# Side-chain swaps in an antibody against a GNAT family N-acetyltransferase

The target was a GNAT family N-acetyltransferase from Methylobacteriaceae: MDLDILDRPAALKVWHALPARFSPEHPARFASLREAIAAAGAFLADPALQPWITTAEGDLLPPVWIRTYLN

The starting antibody Fv, numbered sequentially along each chain: VH: EVQLVQSGAEVKKPGSSVKVSCKASGGTLNSNFFSWVRQAPGQGLEWMGVILTVFDTTNYAQKFQGRVTITADESTSTAYMELSSLRSEDTAVYYCARLSPDSMAFLYWGQGTLVTVSS VL: NFMLTQPHSVSESPGKTVTISCTRSSGGSSLDPIQWYQQRPGSAPTTVIYENDKRPSGVPDRFSGSIDSSSNSASLTISGLKTEDEADYYCQSYPFRGTRTVFGGGTKLTVL

In silico complex, binder last:
């Protein structure tokens, strides 16, 4: 992990298994990737919810990546 | 149950283009999470690119950058892969695969489309 | 550049256990999950393991996945080998945070 990217902006979207869709609301935006990852952690405990993060560089971090990072 | 059905086999001349379709049916159809993977005769799997329309993201393998275009139509749950400037080494079976929205795993695979490039 | 290295072939007898390795080259991360696919001759691949150690519905529990962070590797283990397990097996991962994908070269499993 490049530590500089953790201080750059990121956006969080949550997939909802029922109904199966991403939230229709605007994705939550965070001033830093650190904050986005921490916020995403709250969704990992619920199997009906799948957090996804878009980094400032345009990379997409899926729920499995976030889970592995936080372990 | 998600099913992926691809368009039929094609025979193409060098220098031409091919466009392969992949229609998803069954299961959850609200997001276009498609990847394309090819396999030359007797060879391994080779990733070509992905489209995730809900994230406005299309990424291509460096080898295909400039020659491949991946698109999707959400209303029909259909993905397309177009490969231009075809060469004999592009002869392969082309697979579409759908990524699960909860992971980046290729959980659903199409039956494959043979594209033969010959003079 | 990022690669996943697998043995070209492995073989073992019915009823026994086989392990297929998948080693990341430099440029990969232990944070990038490993998937495993089975491809029988003439067929499309099917997923047998995703997210390092999870099985899709319908995949028998004799298929298991594991990782070893110290050696930067993953393993697919198939116990109670059956003749229908004879296939090519591919590992796959995502280098560098996301959507870009690499497959291993594939391993031919012979059950004999």
């Amino acid at each position: 992990m490049d530590l500089d990217i953790l201080d750059r902006p990121a956006a969080l979207k949550v997939w909802h298994a029922l109904p199966a869709r991403f939230s229709p609301e605007h994705p939550a935006r965070f001033a830093s990737l650190r904050e986005a990852i921490a916020a995403a952690g709250a969704f990992l405990a619920d199997p009906a919810l799948q957090p996804w993060i878009t980094t400032a560089e345009g990379d997409l971090l899926p729920p499995v990546w976030i889970r592995t990072y936080l372990n | 149950e998600v099913q992926l059905v691809q368009s039929g086999a094609e025979v193409k001349k060098p220098g031409s283009s091919v466009k392969v379709s992949c229609k998803a049916s069954g299961g959850t159809l609200n997001s276009n999470f498609f990847s394309w993977v090819r396999q030359a005769p007797g060879q391994g799997l080779e990733w070509m690119g992905v489209i995730l329309t809900v994230f406005d993201t299309t990424n291509y393998a460096q080898k295909f950058q400039g020659r491949v275009t991946i698109t999707a139509d959400e209303s029909t749950s259909t993905a397309y892969m177009e490969l231009s400037s075809l060469r004999s080494e592009d002869t392969a079976v082309y697979y579409c695969a759908r990524l699960s929205p909860d992971s980046m795993a290729f959980l659903y695979w199409g039956q494959g489309t043979l594209v033969t490039v010959s003079s | 550049n990022f690669m996943l290295t697998q043995p070209h072939s492995v073989s073992e007898s019915p009823g026994k256990t086989v392990t297929i390795s998948c080693t990341r080259s430099s440029g990969g991360s232990s944070l990038d999950p490993i998937q495993w696919y089975q491809q029988r001759p003439g067929s499309a691949p099917t997923t047998v393991i995703y997210e390092n150690d999870k099985r899709p519905s319908g995949v028998p529990d004799r298929f298991s996945g594991s990782i070893d962070s110290s050696s930067n590797s993953a393993s697919l283990t198939i116990s109670g080998l059956k003749t229908e397990d004879e296939a090519d097996y591919y590992c796959q991962s995502y280098p560098f945070r996301g959507t870009r994908t690499v497959f291993g070269g594939g391993t031919k499993l012979t059950v004999l």

All structures and changes in binding described here were predicted computationally, and none was confirmed by measurement.

## Heavy L29S and light P95D

With heavy L29S and light P95D engineered into the binder, the target was predicted to find it a tighter partner. This mutant became the reference, the best design so far and the base for further swaps.

Neither position touched the target consistently, before or after, but the pose shifted. Light Y94 gained a hydrogen bond to the target's L60 backbone and packed against P62, while light F96 met target L61. Light R97 lost its salt bridge to target D59. The benefit was presumably indirect and could have come from either swap.

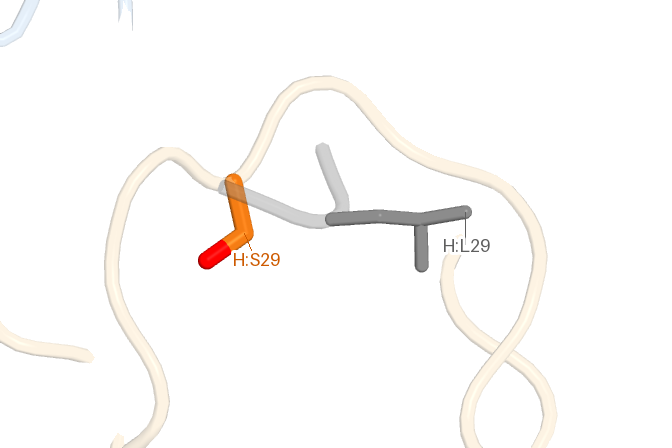
Heavy L29S, with the old binder laid onto the new pose, the old side chain gray and the new one orange; target residues, blue elsewhere, are too distant to appear. These views use one predicted model apiece and draw its polar contacts as dashes; the discussion ignores those that don't recur across predictions.

## Light P33V

When light P33V was modeled, the complex was about as stable as before, and the reference stayed. Proline had only grazed target V64 and T68. Valine packed against V64, and light F96 picked up target I5, but this extra nonpolar contact brought no clear advantage here.

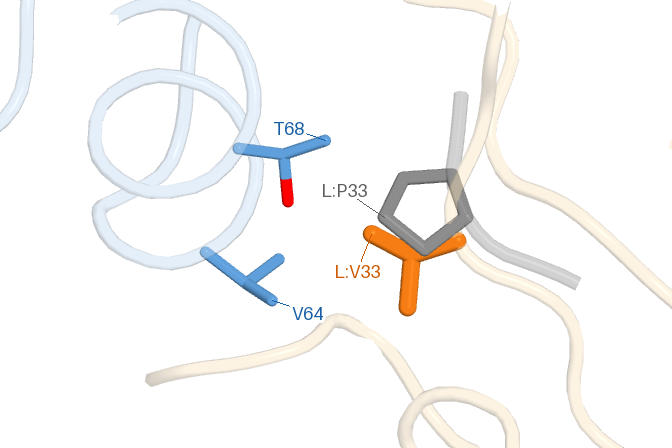
Light P33V with target V64 and T68.

## Light S29D

The light S29D mutant was expected to bind about as avidly as the reference and was not kept. Serine brushed target M1, and aspartate brushed M1 and W65. The new charge found no salt-bridge partner, which may be why it mattered little.

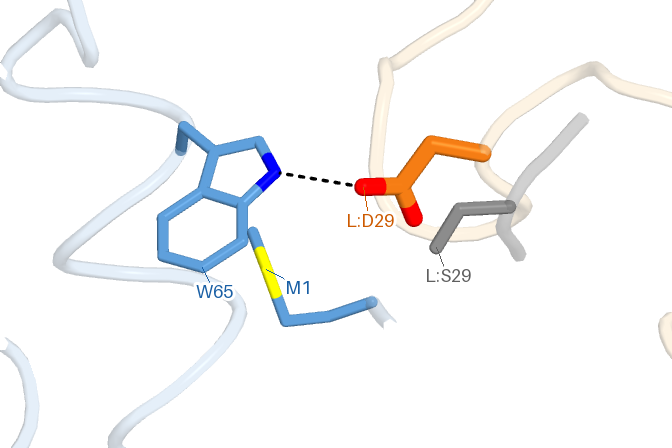
Light S29D beside target M1 and W65.

## Heavy N30M

The prediction for heavy N30M was essentially unchanged binding, so asparagine stayed. It had rested against target W15 and A17, whereas methionine made no lasting contact. That packing apparently contributed little.

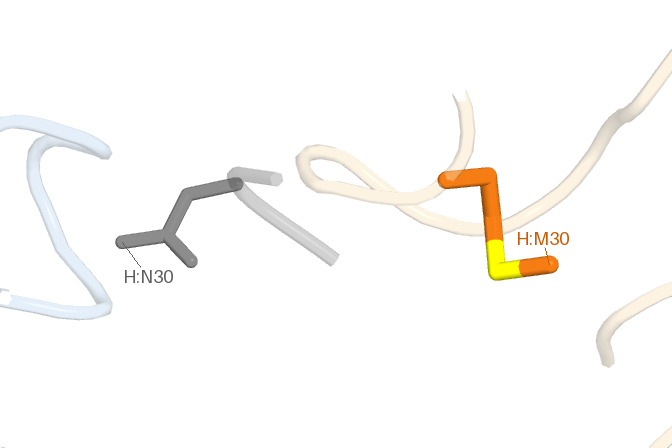
Heavy N30M, with the old binder laid onto the new pose and no target residue near enough to draw.

## Heavy V54N and light F96T

Heavy V54N and light F96T made the binder a looser predicted partner, and both were dropped. Heavy 54 lay against target W15 either way, and heavy F55 now joined it. Light F96 had covered target M1, D59 and L61, but threonine touched W65 instead, and light G98 lost its backbone hydrogen bond to target D59. Losing the broad aromatic ring is a plausible cause, although the more polar heavy 54 may also have hurt.

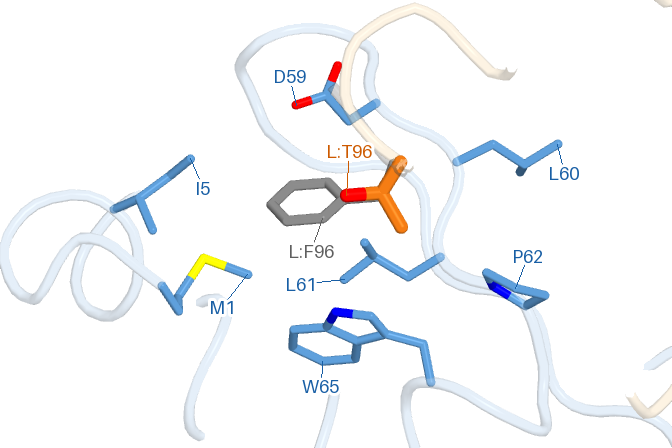
Light F96T among target M1, I5, D59, L60, L61, P62 and W65.

## Heavy P101T and D102Y

Modeled together, heavy P101T and D102Y stabilized the complex, giving a new reference. Proline had skimmed target Q50, W52 and P63. Threonine, which offers both a hydroxyl and a methyl, hydrogen-bonded to Q50 and packed against W52.

At heavy 102, tyrosine gave up aspartate's salt bridge to target R67 and its backbone bond to target V64. It kept a backbone hydrogen bond to R67 and now packed against that arginine. The new contacts seem to have outweighed the lost ones, though neither swap was tested alone.

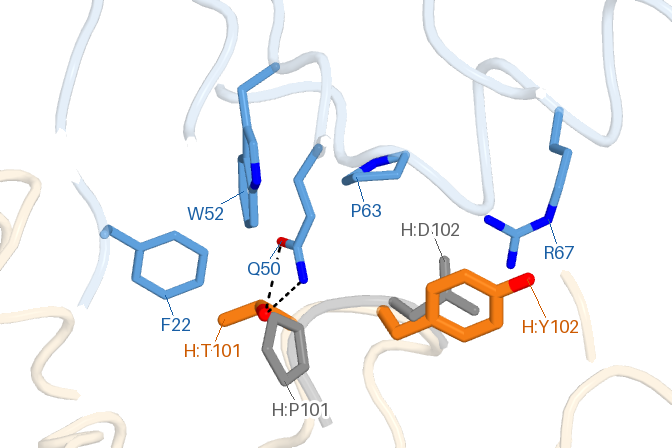
Heavy P101T and D102Y with target F22, Q50, W52, P63 and R67.

## Heavy F55L and light L31G

The mutant with heavy F55L and light L31G was expected to bind far less avidly than the reference and was discarded. Heavy F55 had packed against target W52 and L60, and light L31 against target M1, W65, T68 and Y69. The mutant could not be placed reliably on the target, so its contacts are unknown. Trimming both hydrophobic side chains may have removed too much support.

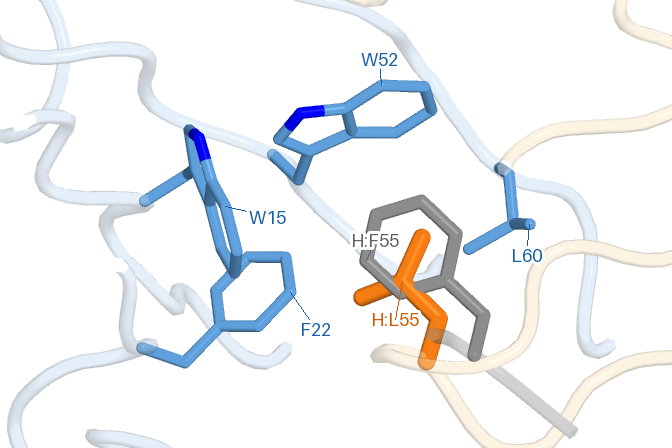
Heavy F55L with target W15, F22, W52 and L60.

## Light L31G

On its own, light L31G was predicted to weaken binding, so leucine remained. Glycine has no side chain and kept only a faint touch on target T68. Heavy T57 gained target L60, and heavy Y102 exchanged one hydrogen bond to target R67 for another, but nothing in this setting appeared to make up for leucine's packing. The milder setback suggests that heavy F55L had added to the previous one.

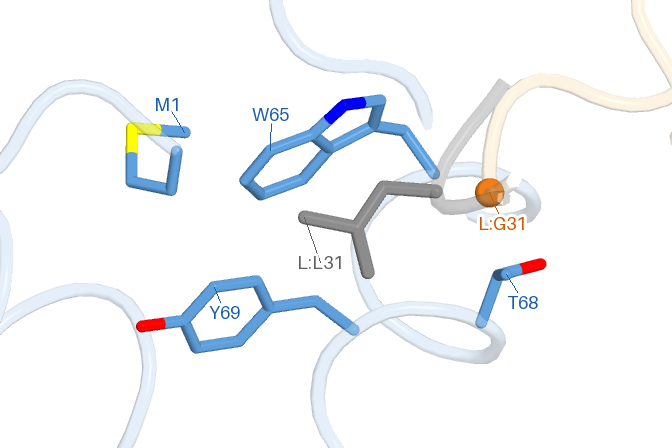
Light L31G facing target M1, W65, T68 and Y69.

## Heavy N30S and light L31G

Given heavy N30S and light L31G, the binder was computed to be a looser partner, and the reference held. Heavy 30 only grazed target A20, as either residue. Glycine again gave up leucine's packing, and although light P33 settled against target V64, heavy Y102 lost its backbone bond to target R67. The serine evidently offered no rescue.

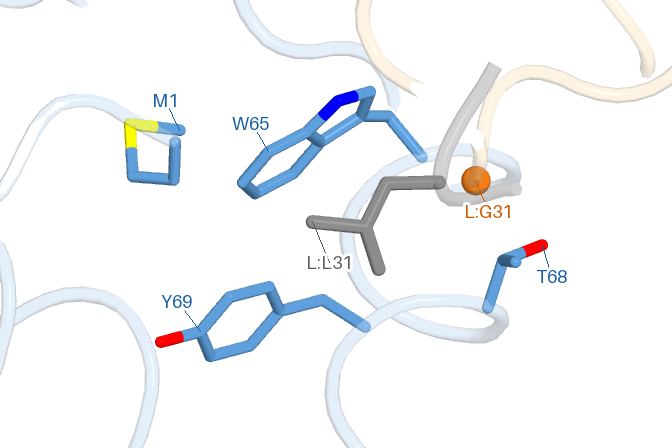
Light L31G with target M1, W65, T68 and Y69.

## Light L31Y

When light L31Y was modeled, the stability of the complex hardly changed, and the swap was set aside. Tyrosine retained target W65, T68 and Y69 but lost M1, while light P33 gained target V64. An aromatic ring seemed to serve this partly aromatic patch about as well as leucine.

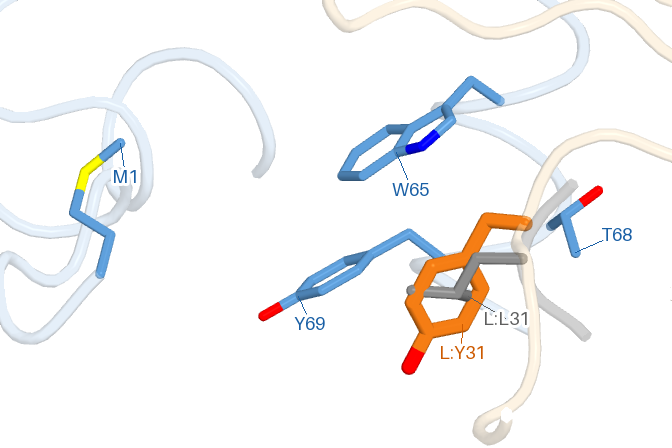
Light L31Y beside target M1, W65, T68 and Y69.

## Heavy F106L

The heavy F106L mutant was expected to bind more avidly and became the reference. Neither residue made lasting contact with the target, but its CDR-H3 neighbors rearranged. Heavy T101 traded packing against target W52 for a backbone hydrogen bond to it. Heavy Y102 gained target P63 and a backbone-to-backbone bond with V64.

Meanwhile, target R67 lost its bond to the heavy Y102 backbone and its salt bridge with light E51. The smaller side chain may have let the loop sit more favorably.

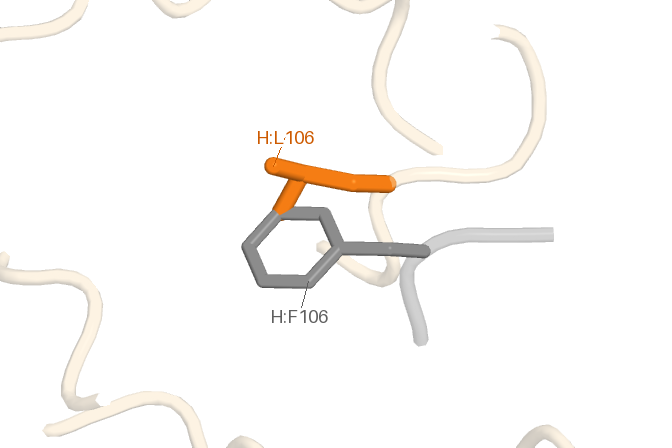
Heavy F106L, with no target residue close enough to show.

## Heavy F55D and light Y94W

The prediction was that heavy F55D and light Y94W greatly weakened binding, and neither was kept. Heavy F55 had lain against target K13, F22, W52 and L60. Aspartate formed a salt bridge to K13 and retained F22, but lost W52 and L60.

Light W94 still covered target P62 but lacked tyrosine's hydrogen bond to the L60 backbone. Light L31 also lost target Y69, and light F96 lost target D59. A charge probably suited the largely nonpolar patch around heavy 55 poorly, though either swap could have contributed.

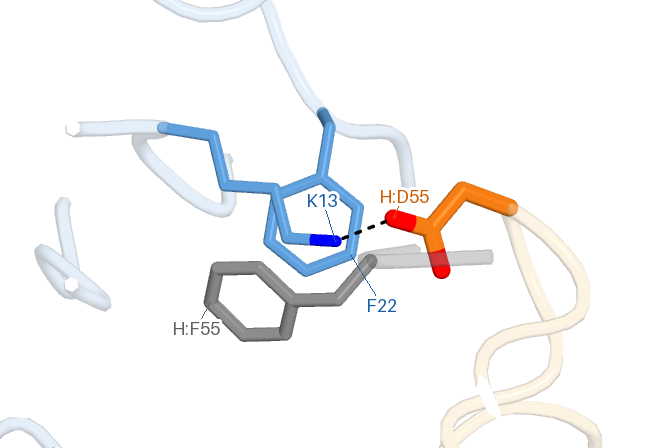
Heavy F55D near target K13 and F22, with the old binder laid onto the new pose.

## Light L31G and P33V

With light L31G and P33V built in, the target was predicted to find the binder a tighter partner, and the pair entered the reference. Glycine only skimmed target V64, W65, T68 and Y69. Valine kept proline's contact with V64 and added T68, while light S29 gained a hydrogen bond to target W65.

Earlier, glycine had hurt and valine had been neutral. Perhaps glycine's flexibility let CDR-L1 settle once valine supplied packing nearby. The reference had also acquired heavy F106L since then, which may have mattered.

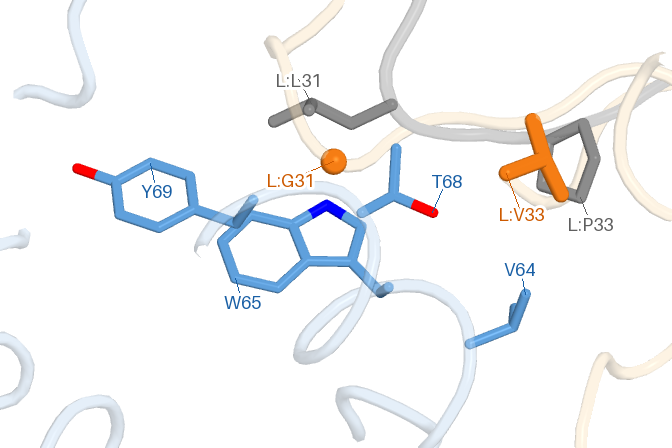
Light L31G and P33V with target V64, W65, T68 and Y69.

## Heavy F33Y and light G27N

Heavy F33Y and light G27N destabilized the modeled complex and were dropped. Either ring at heavy 33 packed against target W52, and light 27 had no stable contact in either form. Heavy Y102 even gained packing against target R67, as did light S29 against target M1. The contacts did not explain this result.

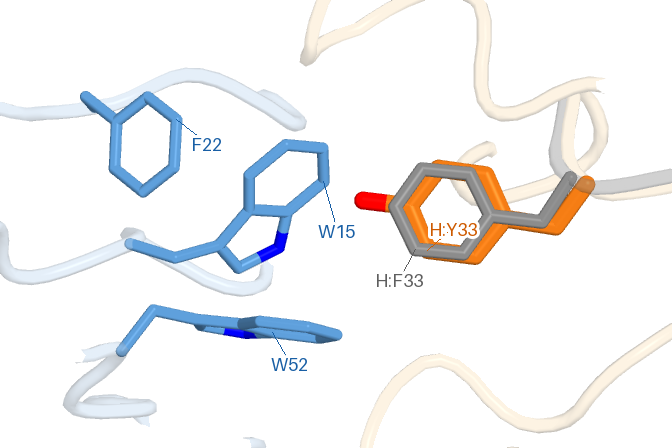
Heavy F33Y near target W15, F22 and W52.

## Heavy F55L and light G31L

The mutant carrying heavy F55L and light G31L was expected to bind less avidly than the reference, which stayed. Heavy F55 had spanned target W15, W52 and L60, whereas leucine reached only W52, with heavy T57 picking up L60.

Restored light L31 regained target W65, T68 and Y69, but light V33 lost T68 and light F96 lost target I5. The smaller footprint at heavy 55 is a likely contributor, though it was not isolated.

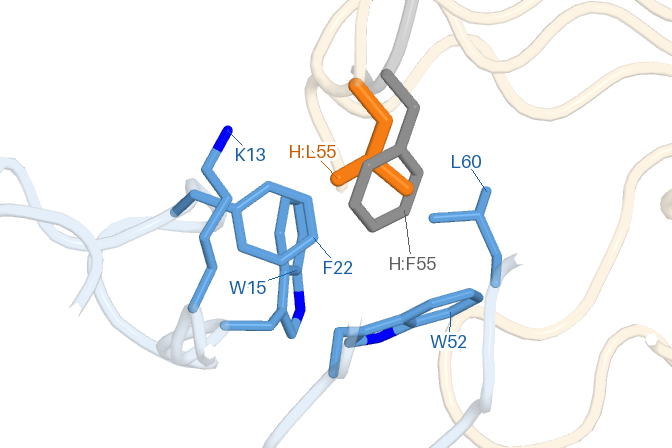
Heavy F55L among target K13, W15, F22, W52 and L60.

## Heavy Y102N and light S29F

Heavy Y102N with light S29F was predicted to weaken binding and was not adopted. Asparagine preserved the backbone bond with target V64, but lost tyrosine's packing against Q50, P63 and V64 and its hydrogen bond to R67.

Phenylalanine at light 29 gave up serine's hydrogen bond to target W65 and found no replacement contact. Light F96 exchanged target D59 for M1. Both swaps removed interactions, so both may have carried a cost.

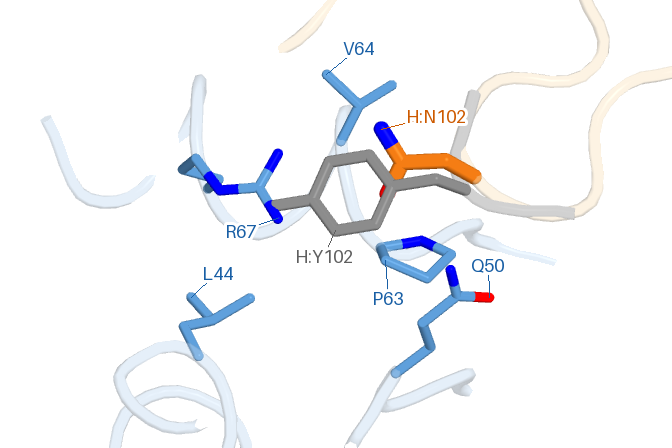
Heavy Y102N with target L44, Q50, P63, V64 and R67.

## Heavy F55E and light S29G

Heavy F55E and light S29G made the binder a far looser predicted partner, leaving the reference in place. Glutamate paired with target K13 and touched F22, but abandoned W15, W52 and L60. Glycine at light 29 lost target W65, and light F96 lost target D59. As with aspartate, a salt bridge seemed a poor substitute for aromatic packing, though the light-chain swap may share the blame.

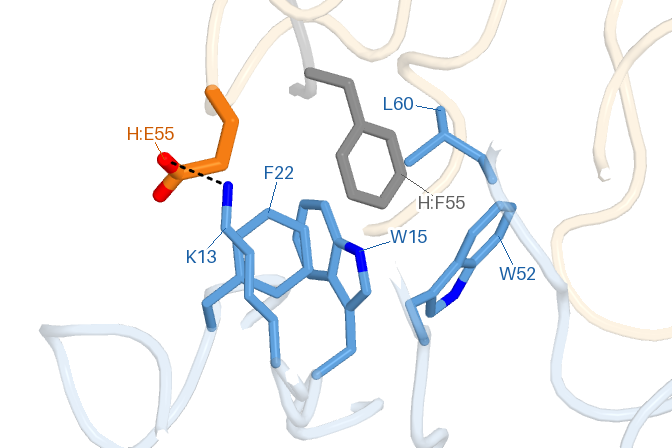
Heavy F55E among target K13, W15, F22, W52 and L60.

## The final design

The best design overall was the mutant that added light L31G and P33V to heavy L29S, P101T, D102Y and F106L and light P95D. It was predicted to bind far better than the starting antibody, with a confidently modeled interface.

Its sequence: VH: EVQLVQSGAEVKKPGSSVKVSCKASGGTSNSNFFSWVRQAPGQGLEWMGVILTVFDTTNYAQKFQGRVTITADESTSTAYMELSSLRSEDTAVYYCARLSTYSMALLYWGQGTLVTVSS VL: NFMLTQPHSVSESPGKTVTISCTRSSGGSSGDVIQWYQQRPGSAPTTVIYENDKRPSGVPDRFSGSIDSSSNSASLTISGLKTEDEADYYCQSYDFRGTRTVFGGGTKLTVL

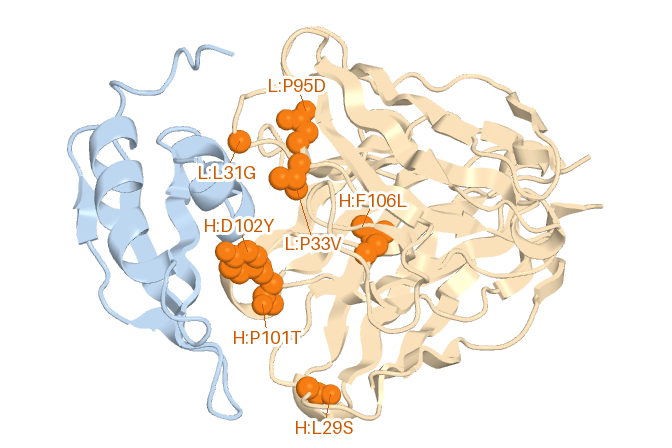
The whole final complex, with the target pale blue, the binder pale orange and side chains that differ from the start as orange spheres.

## What this target wants from a binder

The predictions favored hydrophobic cover over the target's W15, F22, W52, L60 and P62, supplied by heavy F33, V54, F55 and M104. Phenylalanine looked safest at heavy 55, although its replacements always came with a second swap.

In CDR-H3, they favored a small hydrogen-bonding residue, heavy T101, at target Q50 and W52, and an aromatic one, heavy Y102, across target P63, V64 and R67. Leucine at heavy 106 helped without steady contact of its own.

On the light chain, the favored arrangement had Y94 bonding to the target's L60 backbone, G98 bonding to target D59, and the F96 ring covering target I5, D59, L61 and W65. Along the target's helix, polar light S29 met W65 and compact, nonpolar light V33 met V64 and T68, while acidic light E51 paired with R67.

The predictions argued against shrinking the aromatics at heavy 55, heavy 102 and light 96, and especially against trading the ring at heavy 55 for a salt bridge to target K13. Glycine at light 31 was favored only alongside light V33 and heavy L106. Without them, that position fared better with a bulky leucine or tyrosine.